Mutating an antibody Fv against a bacterial mRNA interferase

The starting design is an antibody Fv: VH: EVQLQQSGPELVQPGASVKISCKTSGYTFTSYYMHWVKQSHGKSLEWIGGISTLSGSPSYKQSFKDKATLTVDKSSSTAYMELNSLTSEDSAVYYCATGRYAYWGQGTLVTVSA VL: DILLTQSPAILSVSPGERVSFSCRASQSVSNNVHWFQQRINGSPRLLIEYVSQLHSGIPSRFSGSGSGTDFTLTINSVESEDIADYYCQQTSNGPLTFGSGTKLEIK

Its target is a bacterial mRNA interferase: MTTPKQGDIYLVVLDPTIGTEMAKTRPGVIISNDHANKGSNRVSIVPITSSNVVKVYPFEVFLPAKSESSLTCDSKIACDQVRSIDKRRLLKKLGSVSYDTMEGIKAALRLHFAL

Predicted complex (target, then binder):
Amino acid sequence: MTTPKQGDIYLVVLDPTIGTEMAKTRPGVIISNDHANKGSNRVSIVPITSSNVVKVYPFEVFLPAKSESSLTCDSKIACDQVRSIDKRRLLKKLGSVSYDTMEGIKAALRLHFAL
Amino acid sequence: EVQLQQSGPELVQPGASVKISCKTSGYTFTSYYMHWVKQSHGKSLEWIGGISTLSGSPSYKQSFKDKATLTVDKSSSTAYMELNSLTSEDSAVYYCATGRYAYWGQGTLVTVSA
Amino acid sequence: DILLTQSPAILSVSPGERVSFSCRASQSVSNNVHWFQQRINGSPRLLIEYVSQLHSGIPSRFSGSGSGTDFTLTINSVESEDIADYYCQQTSNGPLTFGSGTKLEIK
């Protein structure tokens, strides 16, 4: 079993959820740092969606089809939907985001959290 | 048609500074990071740094942190790179690139001679 | 920094031959590997992105493959216009890095 690394894209089980929380099994990006990823049973993720991709808010990152994620549809990374999850929710590694995408995620998180 | 038009060649003395422009057209300027790449004569390509065209936030390869300054002007869809304290080791062709490296400028030759 | 090692430095082939360019990364770069052509006095031209995806407008004789640390660019049947330098690039980790290049010569 390999340790998840920051920027890795995994297929993630998000259920159970409540209300407007992003649900189902979907791709997500590991955003926790690698020191934390090595030393904990949990990771922090932001989920990926193909819904409503024509509107990309400042706390979201656009991810084109057939890019680092290998997804067939244009998608966005919802950086406001941060979730701490147990590593057992990580089903399968799908890839890793590019440097530019990770910088975009960091900027979106700074904005969302007022850092 | 996407175009990245760079400013013309520079012949300068050691210790001088130059500011290279990269004027863009044919796409939405704020959609992609702008990257700058150095190529010394007969050598490979070396990434200098990149800048968010939306926020203006730059990042640099460590070796260029004190050499290069990246800026953008959204109103003119233009990116800039300033190189300071030039030495002969800075003589190279410099490229801007964007669109996830699908679009490149024509290159700007900088020659530093005594 | 992630080192990209390209081999060989020079490939010399006849028109119509199949040729392969090697790129090895010093650590895993996932699929964030891209290939460029640079003709003499030209700017780099994107050929392949994300290991194997042919960029729009690039002839189908170009293809890419590989995973993890080992990547290959292939020209199925070399044409004279393919005389150029070829570079791999990783965009997984900063600083972004390019390979040292492989020069293609046509006999």

Every structure and outcome here is a model's prediction, not an experimental finding. Numbering is sequential along each chain; binder residues are marked VH or VL, and unmarked residues belong to the target.

The Fv sits across a target helix and nearby loops. On the helix, VH W47, VH S59, VL T91 and VL L96 surround Y99, while VH Y33 and VH H35 meet D100. The light chain also lies along S96 to S98 and K66 to E68. Each mutant is made from the best design so far, called the reference.

VH Y33 rests against D100 and E103, and VL L96 against Y99. Which way does affinity move with VH Y33D and VL L96F?

Prediction: Sharply downward, and the mutant has no reliable pose. An aspartate beside two target acids may be repelled, though the larger phenylalanine could also crowd Y99.

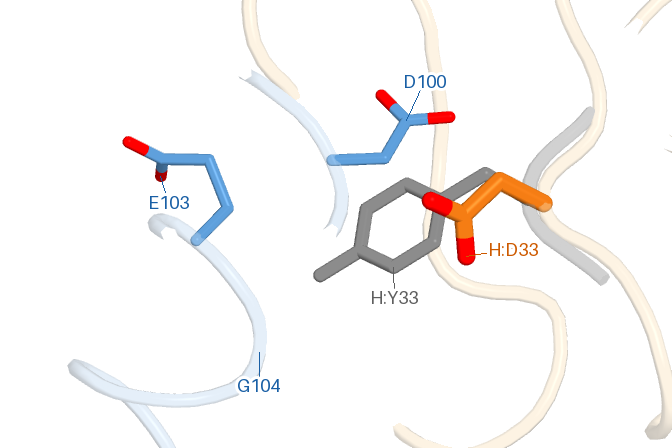
VH Y33D overlaid on the reference pose near D100, E103 and G104, with the old side chain gray, the new one orange and target residues blue. Only one of the repeated predictions is pictured each time, with dashes for its possible hydrogen bonds; the text goes by what most predictions agree on, which may be fewer bonds.

VL Y50 lies against S67 and E68 and hydrogen-bonds to E68, while VL G94 grazes Y99. Any binding penalty from VL Y50F with VL G94L?

Prediction: Yes, a large one. The model cannot place this mutant with confidence. Phenylalanine lacks the hydroxyl that could bond to E68, but its effect cannot be separated from the leucine's.

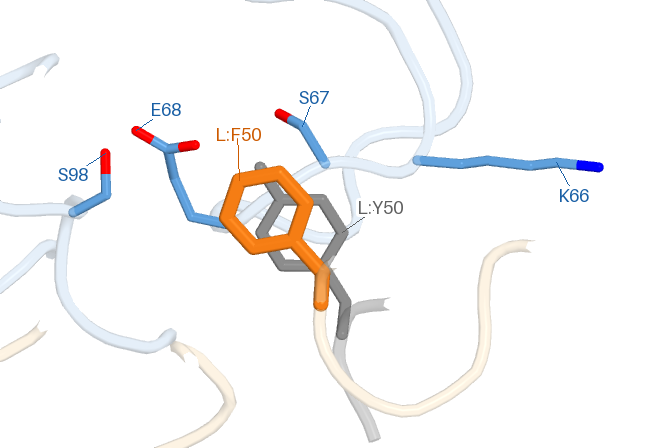
VL Y50F beside K66, S67, E68 and S98.

VL G94 has no side chain and only brushes Y99. Does VL G94K tighten or loosen the modelled complex?

Prediction: It tightens the complex, and this mutant becomes the reference. The lysine lies against Y99, and VH Y33 trades its D100 contact for packing and a hydrogen bond with Y99. Lysine's long hydrocarbon stem plausibly helps enclose the ring in this setting.

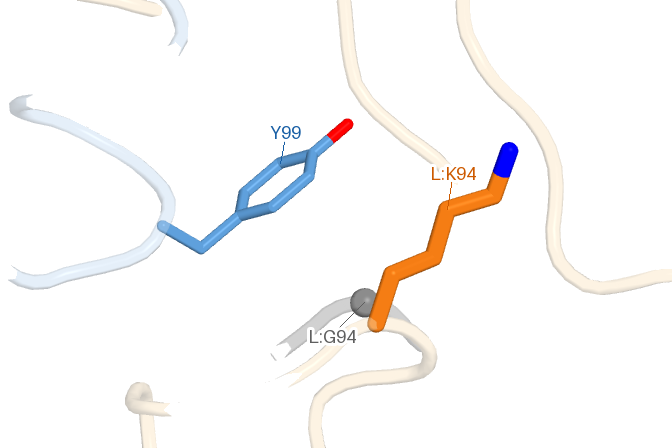
VL G94K beside Y99.

VH Y33 now bonds to Y99 and touches Y99 and E103; VL Q53 leans on K66. Claim: a mutant with VH Y33H and VL Q53D binds about as well as the reference. True or false?

Prediction: False; it binds far worse. The histidine touches and bonds to D100 instead, and the aspartate hardly reaches K66 despite their opposite charges. VH W47 also loses Y99 and VH L54 loses A107, suggesting a poorer seat on the helix.

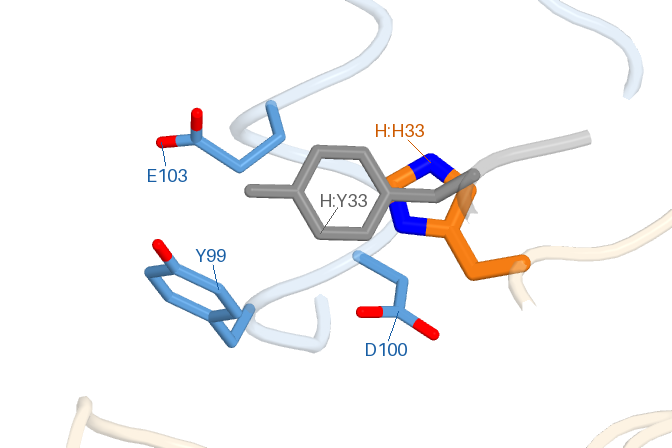
VH Y33H with Y99, D100 and E103.

VH Y101 hydrogen-bonds to D100, as VL Y50 does to E68. Does VH Y101G with VL Y50F strengthen binding?

Prediction: No, binding gets much weaker. The glycine makes no lasting contact, the phenylalanine keeps only S67, and the bonds from VH Y33 to Y99 and VH R100 to T101 disappear. Taking hydrogen-bond partners from the target's acids is a likely cause, with each mutation's share unknown.

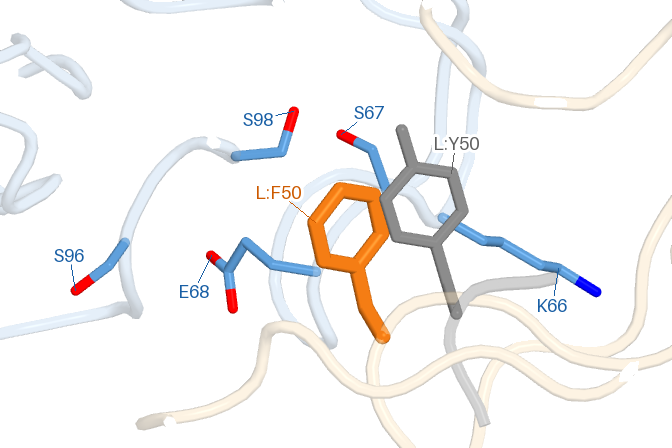
VL Y50F among K66, S67, E68, S96 and S98.

VL S92 skims V97 and Y99. Does VL S92Y leave binding better or worse than the reference?

Prediction: Neither; binding looks about equal, and the reference stays. The ring settles against S96 and VL N31 regains contact with E68, apparently adding little here.

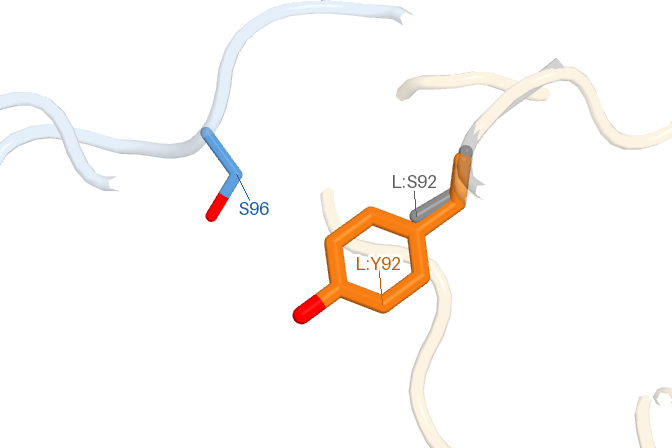
VL S92Y next to S96.

VH Y33 engages Y99 and E103, and VL Y50 engages S67 and E68. Which direction does affinity take with VH Y33W and VL Y50T?

Prediction: Downward. Tryptophan covers Y99, D100 and E103, and threonine still touches S67 and E68, but neither keeps its predecessor's hydrogen bond. Those losses, with lost helix packing by VH H35, VH W47 and VH L54, may outweigh new contacts elsewhere.

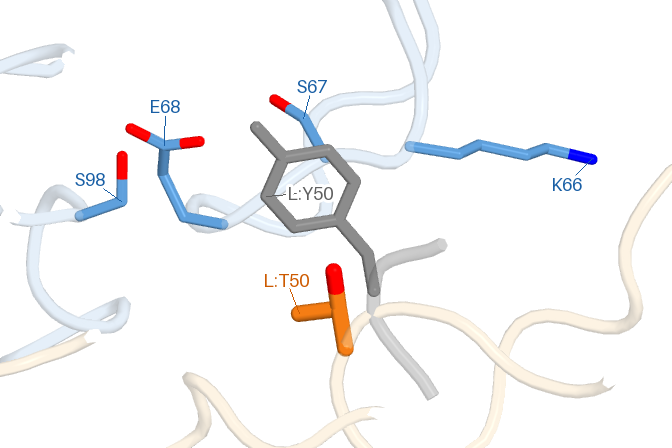
VL Y50T facing K66, S67, E68 and S98.

VL N32 bonds to the backbone of S96 and V97 and touches S98, while VH Y33 meets Y99 and E103. Is there a binding penalty from VH Y33R with VL N32R?

Prediction: Yes, a heavy one, and no dependable pose emerges. Arginine may be too long for a site so near the target backbone, but there are no contacts to confirm this.

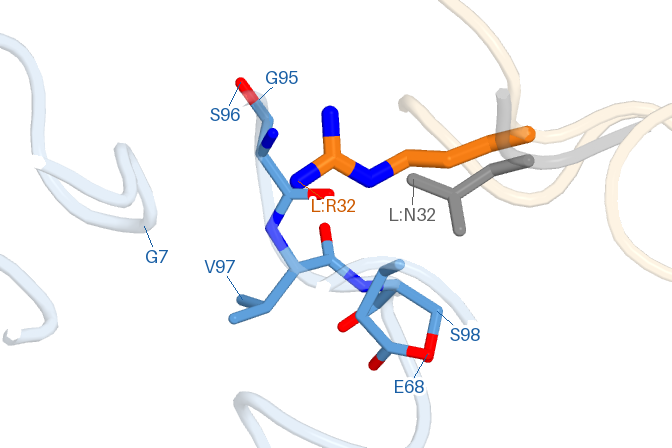
VL N32R overlaid on the reference pose near E68 and G95 to S98.

VH S52 grazes A107, and VL S30 bonds to the S96 backbone. In the model, does VH S52G with VL S30D tighten or loosen the complex?

Prediction: It loosens the complex. The glycine has no stable contact. The aspartate forms a salt bridge with K93, touches G95 and bonds to S96, but also approaches D8. That like charge, or lost helix packing by VH H35, VH W47 and VH L54, could outweigh the gains.

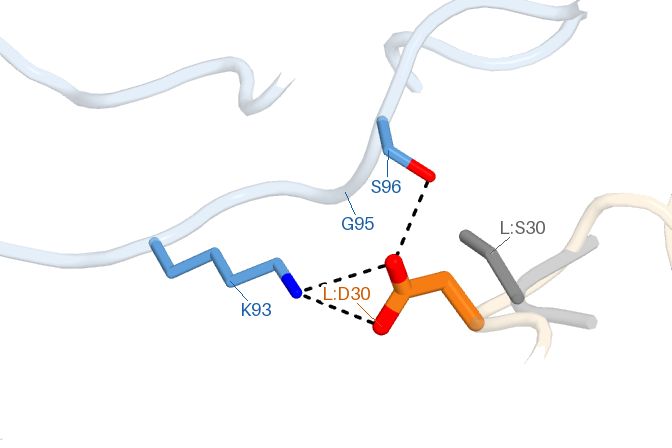
VL S30D with K93, G95 and S96.

VL Y50 holds S67 and E68, and VL L96 rests on Y99. Claim: VL Y50I with VL L96F leaves binding about unchanged. True or false?

Prediction: False; binding is far worse, with no trustworthy pose. Isoleucine's side chain cannot bond to E68, and phenylalanine may fit poorly against Y99. Either could be responsible.

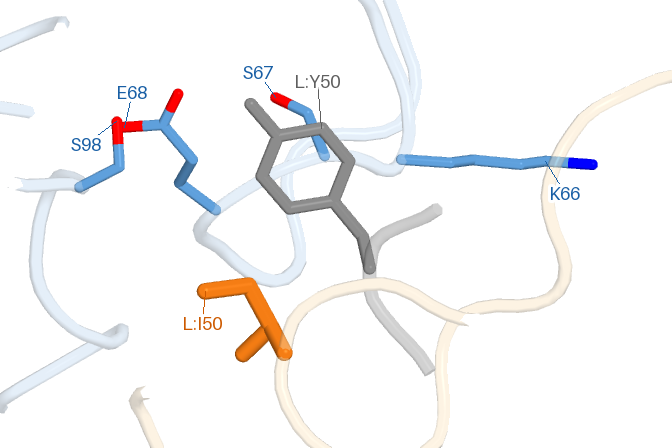
VL Y50I near K66, S67, E68 and S98.

VH L54 sits against A107, farther along the helix. Does VH L54G strengthen binding?

Prediction: No, binding weakens greatly, and the Fv's placement becomes uncertain. This lone mutation suggests that the hydrophobic contact with A107 is an anchor, although glycine may also make the binder's loop too flexible.

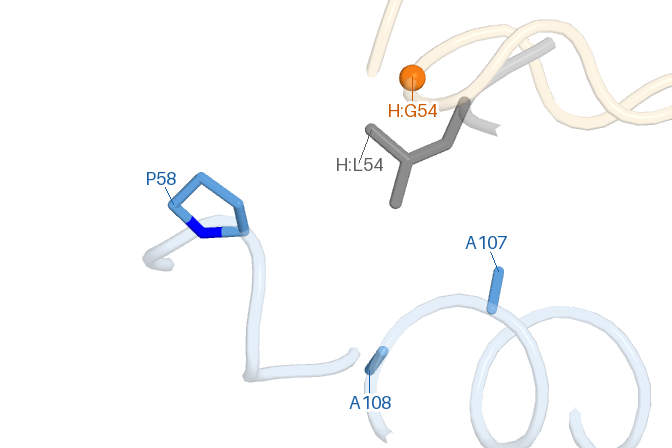
VH L54G beside P58, A107 and A108.

VH Y33 contacts Y99 and E103, while VL S92 scarcely reaches V97 and Y99. Is binding better or worse with VH Y33R and VL S92K?

Prediction: Worse. Arginine touches D100 and E103 and forms a salt bridge with D100; lysine bonds to S96 and, backbone to backbone, to Y99. However, VH H35 loses packing on D100, and VH R100 and VL N32 lose bonds to T101 and S96 respectively. The new contacts may come at their neighbours' expense.

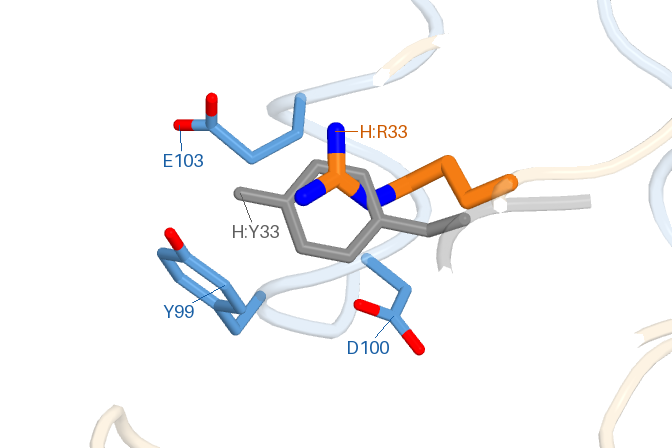
VH Y33R facing Y99, D100 and E103.

With VH Y33 still on Y99 and E103, and VL S92 skimming V97 and Y99, where does affinity go with VH Y33L and VL S92Y?

Prediction: Upward, and both mutations enter the reference. Leucine lies against D100 and E103, tyrosine meets S96, and VH H35 gains contact with Y99. Since VL S92Y alone is neutral, the leucine seems to matter, by itself or with the tyrosine. Its compact shape may fit the helix better, though the contacts do not settle why.

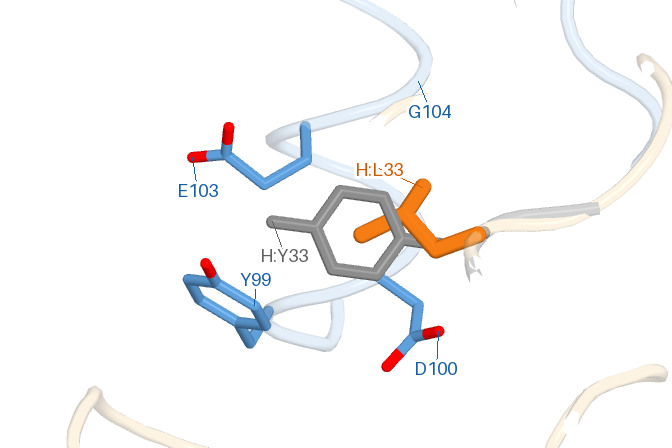
VH Y33L with Y99, D100, E103 and G104.

VL N31 bonds to the S67 backbone and touches E68. Any cost to binding from VL N31Q?

Prediction: None, and no bonus either, so the reference stays. The longer glutamine only brushes S67, which suggests that the asparagine's contacts contribute little.

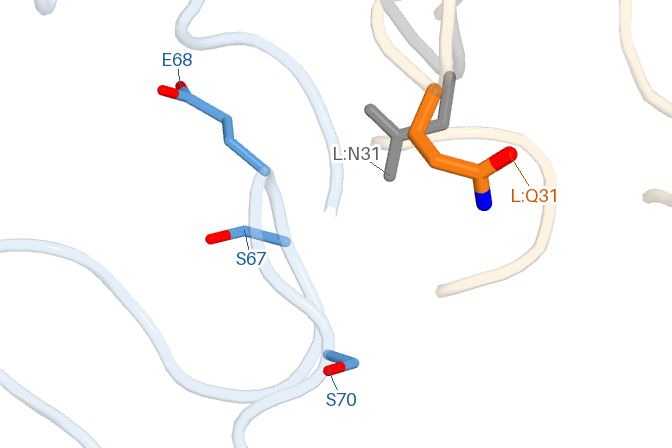
VL N31Q near S67, E68 and S70.

VH S55 lightly touches A107, and VL T91 shares a backbone hydrogen bond with Y99. Do VH S55D and VL T91P tighten or loosen the computed complex?

Prediction: They tighten it, and both are carried forward. The aspartate forms a salt bridge with R110, and proline keeps the backbone bond. VL Y92 gains a backbone bond to Y99 and VH R100 gains contacts with P64 and S98, while VL N32 loses its S96 bond. Charge pairing, a stiffer loop or both could explain the gain.

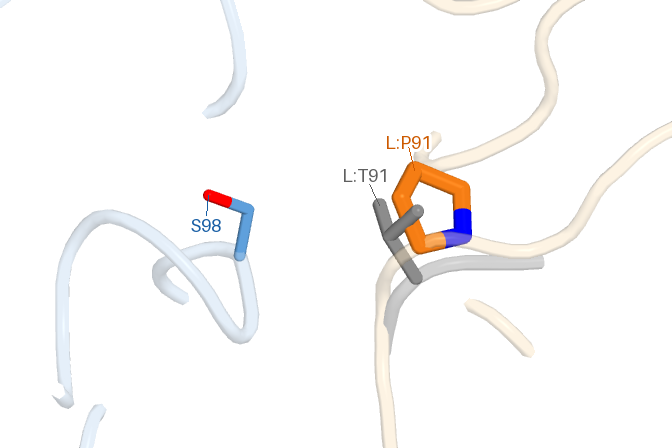
VL T91P beside S98.

VL Q53 rests on K66, and VL K94 on Y99. Claim: a mutant with VL Q53N and VL K94G binds about as well as the reference. True or false?

Prediction: True, and the reference is unchanged. Asparagine bonds to the K66 backbone, while glycine hardly meets Y99. The new bond may offset the lost packing, or the lysine may matter less in this background.

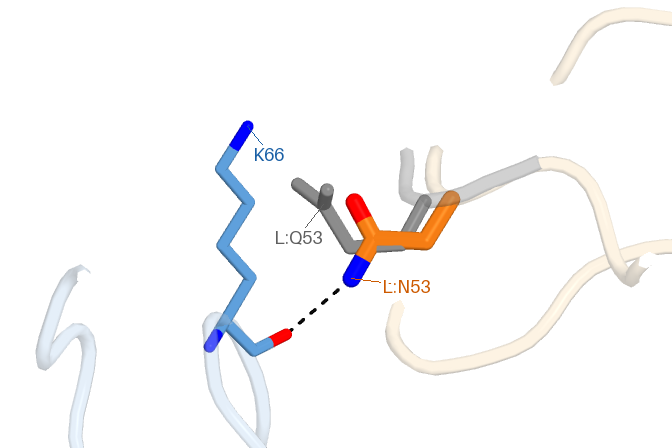
VL Q53N next to K66.

VL Y92 lies against S96 and shares a backbone bond with Y99. Does VL Y92T strengthen binding?

Prediction: No, binding gets weaker. Threonine only skims V97, S98 and Y99; VH Y101 also loses D100, and VL N31 loses its S67 bond. Because serine matches tyrosine in an earlier background, either the ring has become more useful or branched threonine suits this loop poorly.

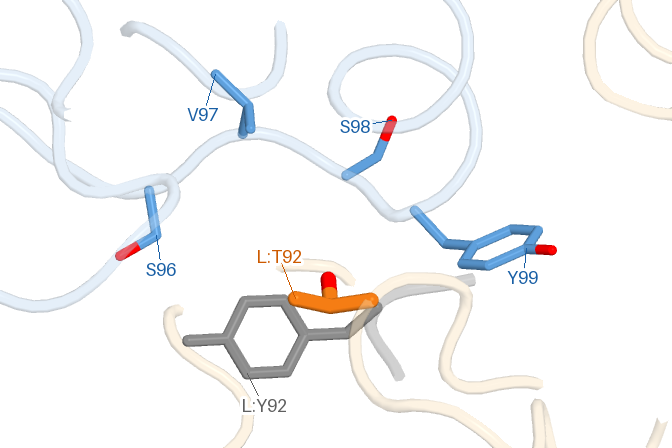
VL Y92T along S96 to Y99.

VL N32 now touches just S98. Does VL N32G leave binding better or worse?

Prediction: Neither; it is about equal, and the reference stays. Glycine makes no lasting contact, VL Y92 loses its Y99 bond and VH R100 leaves P64. New bonds to the target backbone, from VL S30 at S96 and from VL N31 and VL Y92 at E68, may compensate.

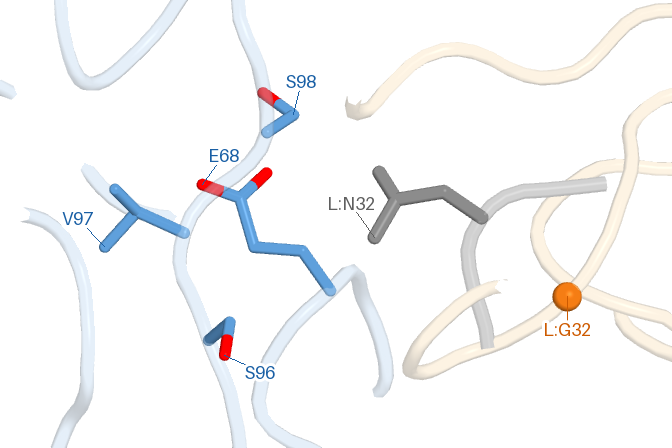
VL N32G with E68, S96, V97 and S98.

The best design overall carries VH Y33L, VH S55D, VL T91P, VL S92Y and VL G94K, and is predicted to bind far better than the start. Its sequence is: VH: EVQLQQSGPELVQPGASVKISCKTSGYTFTSYLMHWVKQSHGKSLEWIGGISTLDGSPSYKQSFKDKATLTVDKSSSTAYMELNSLTSEDSAVYYCATGRYAYWGQGTLVTVSA VL: DILLTQSPAILSVSPGERVSFSCRASQSVSNNVHWFQQRINGSPRLLIEYVSQLHSGIPSRFSGSGSGTDFTLTINSVESEDIADYYCQQPYNKPLTFGSGTKLEIK

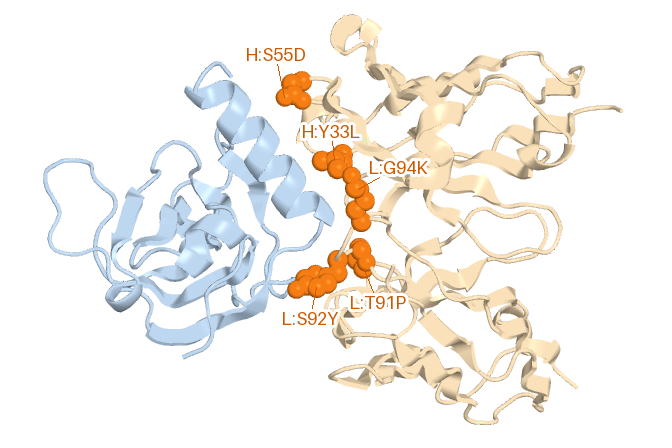
The whole final complex, with the target pale blue, the binder pale orange and side chains that differ from the start as orange spheres.

The predictions favor a binder that encloses Y99 and follows its helix. VH H35, VH W47, VL K94 and VL L96 pack around Y99, with hydrogen bonds from VH S59 and the backbones of VL P91 and VL Y92. Along the helix, they favor leucine at VH 33 against D100 and E103, a hydrophobic leucine at VH 54 on A107, and an acid at VH 55 facing R110, the last tested only alongside VL P91. Hydrogen-bonding side chains at VH H35 and VH Y101 serve D100, while VL Y50 and the positive VH R100 serve E68.

VL 31 tolerates glutamine and VL 32 glycine. The predictions argue directly against glycine at VH 54 and threonine at VL 92. On the evidence of paired mutations only, they also disfavor charged residues, histidine or tryptophan at VH 33, replacing VL Y50 or VH Y101, arginine at VL 32 and phenylalanine at VL 96. A new salt bridge is no assurance of better predicted binding when packing on the helix is lost along the way.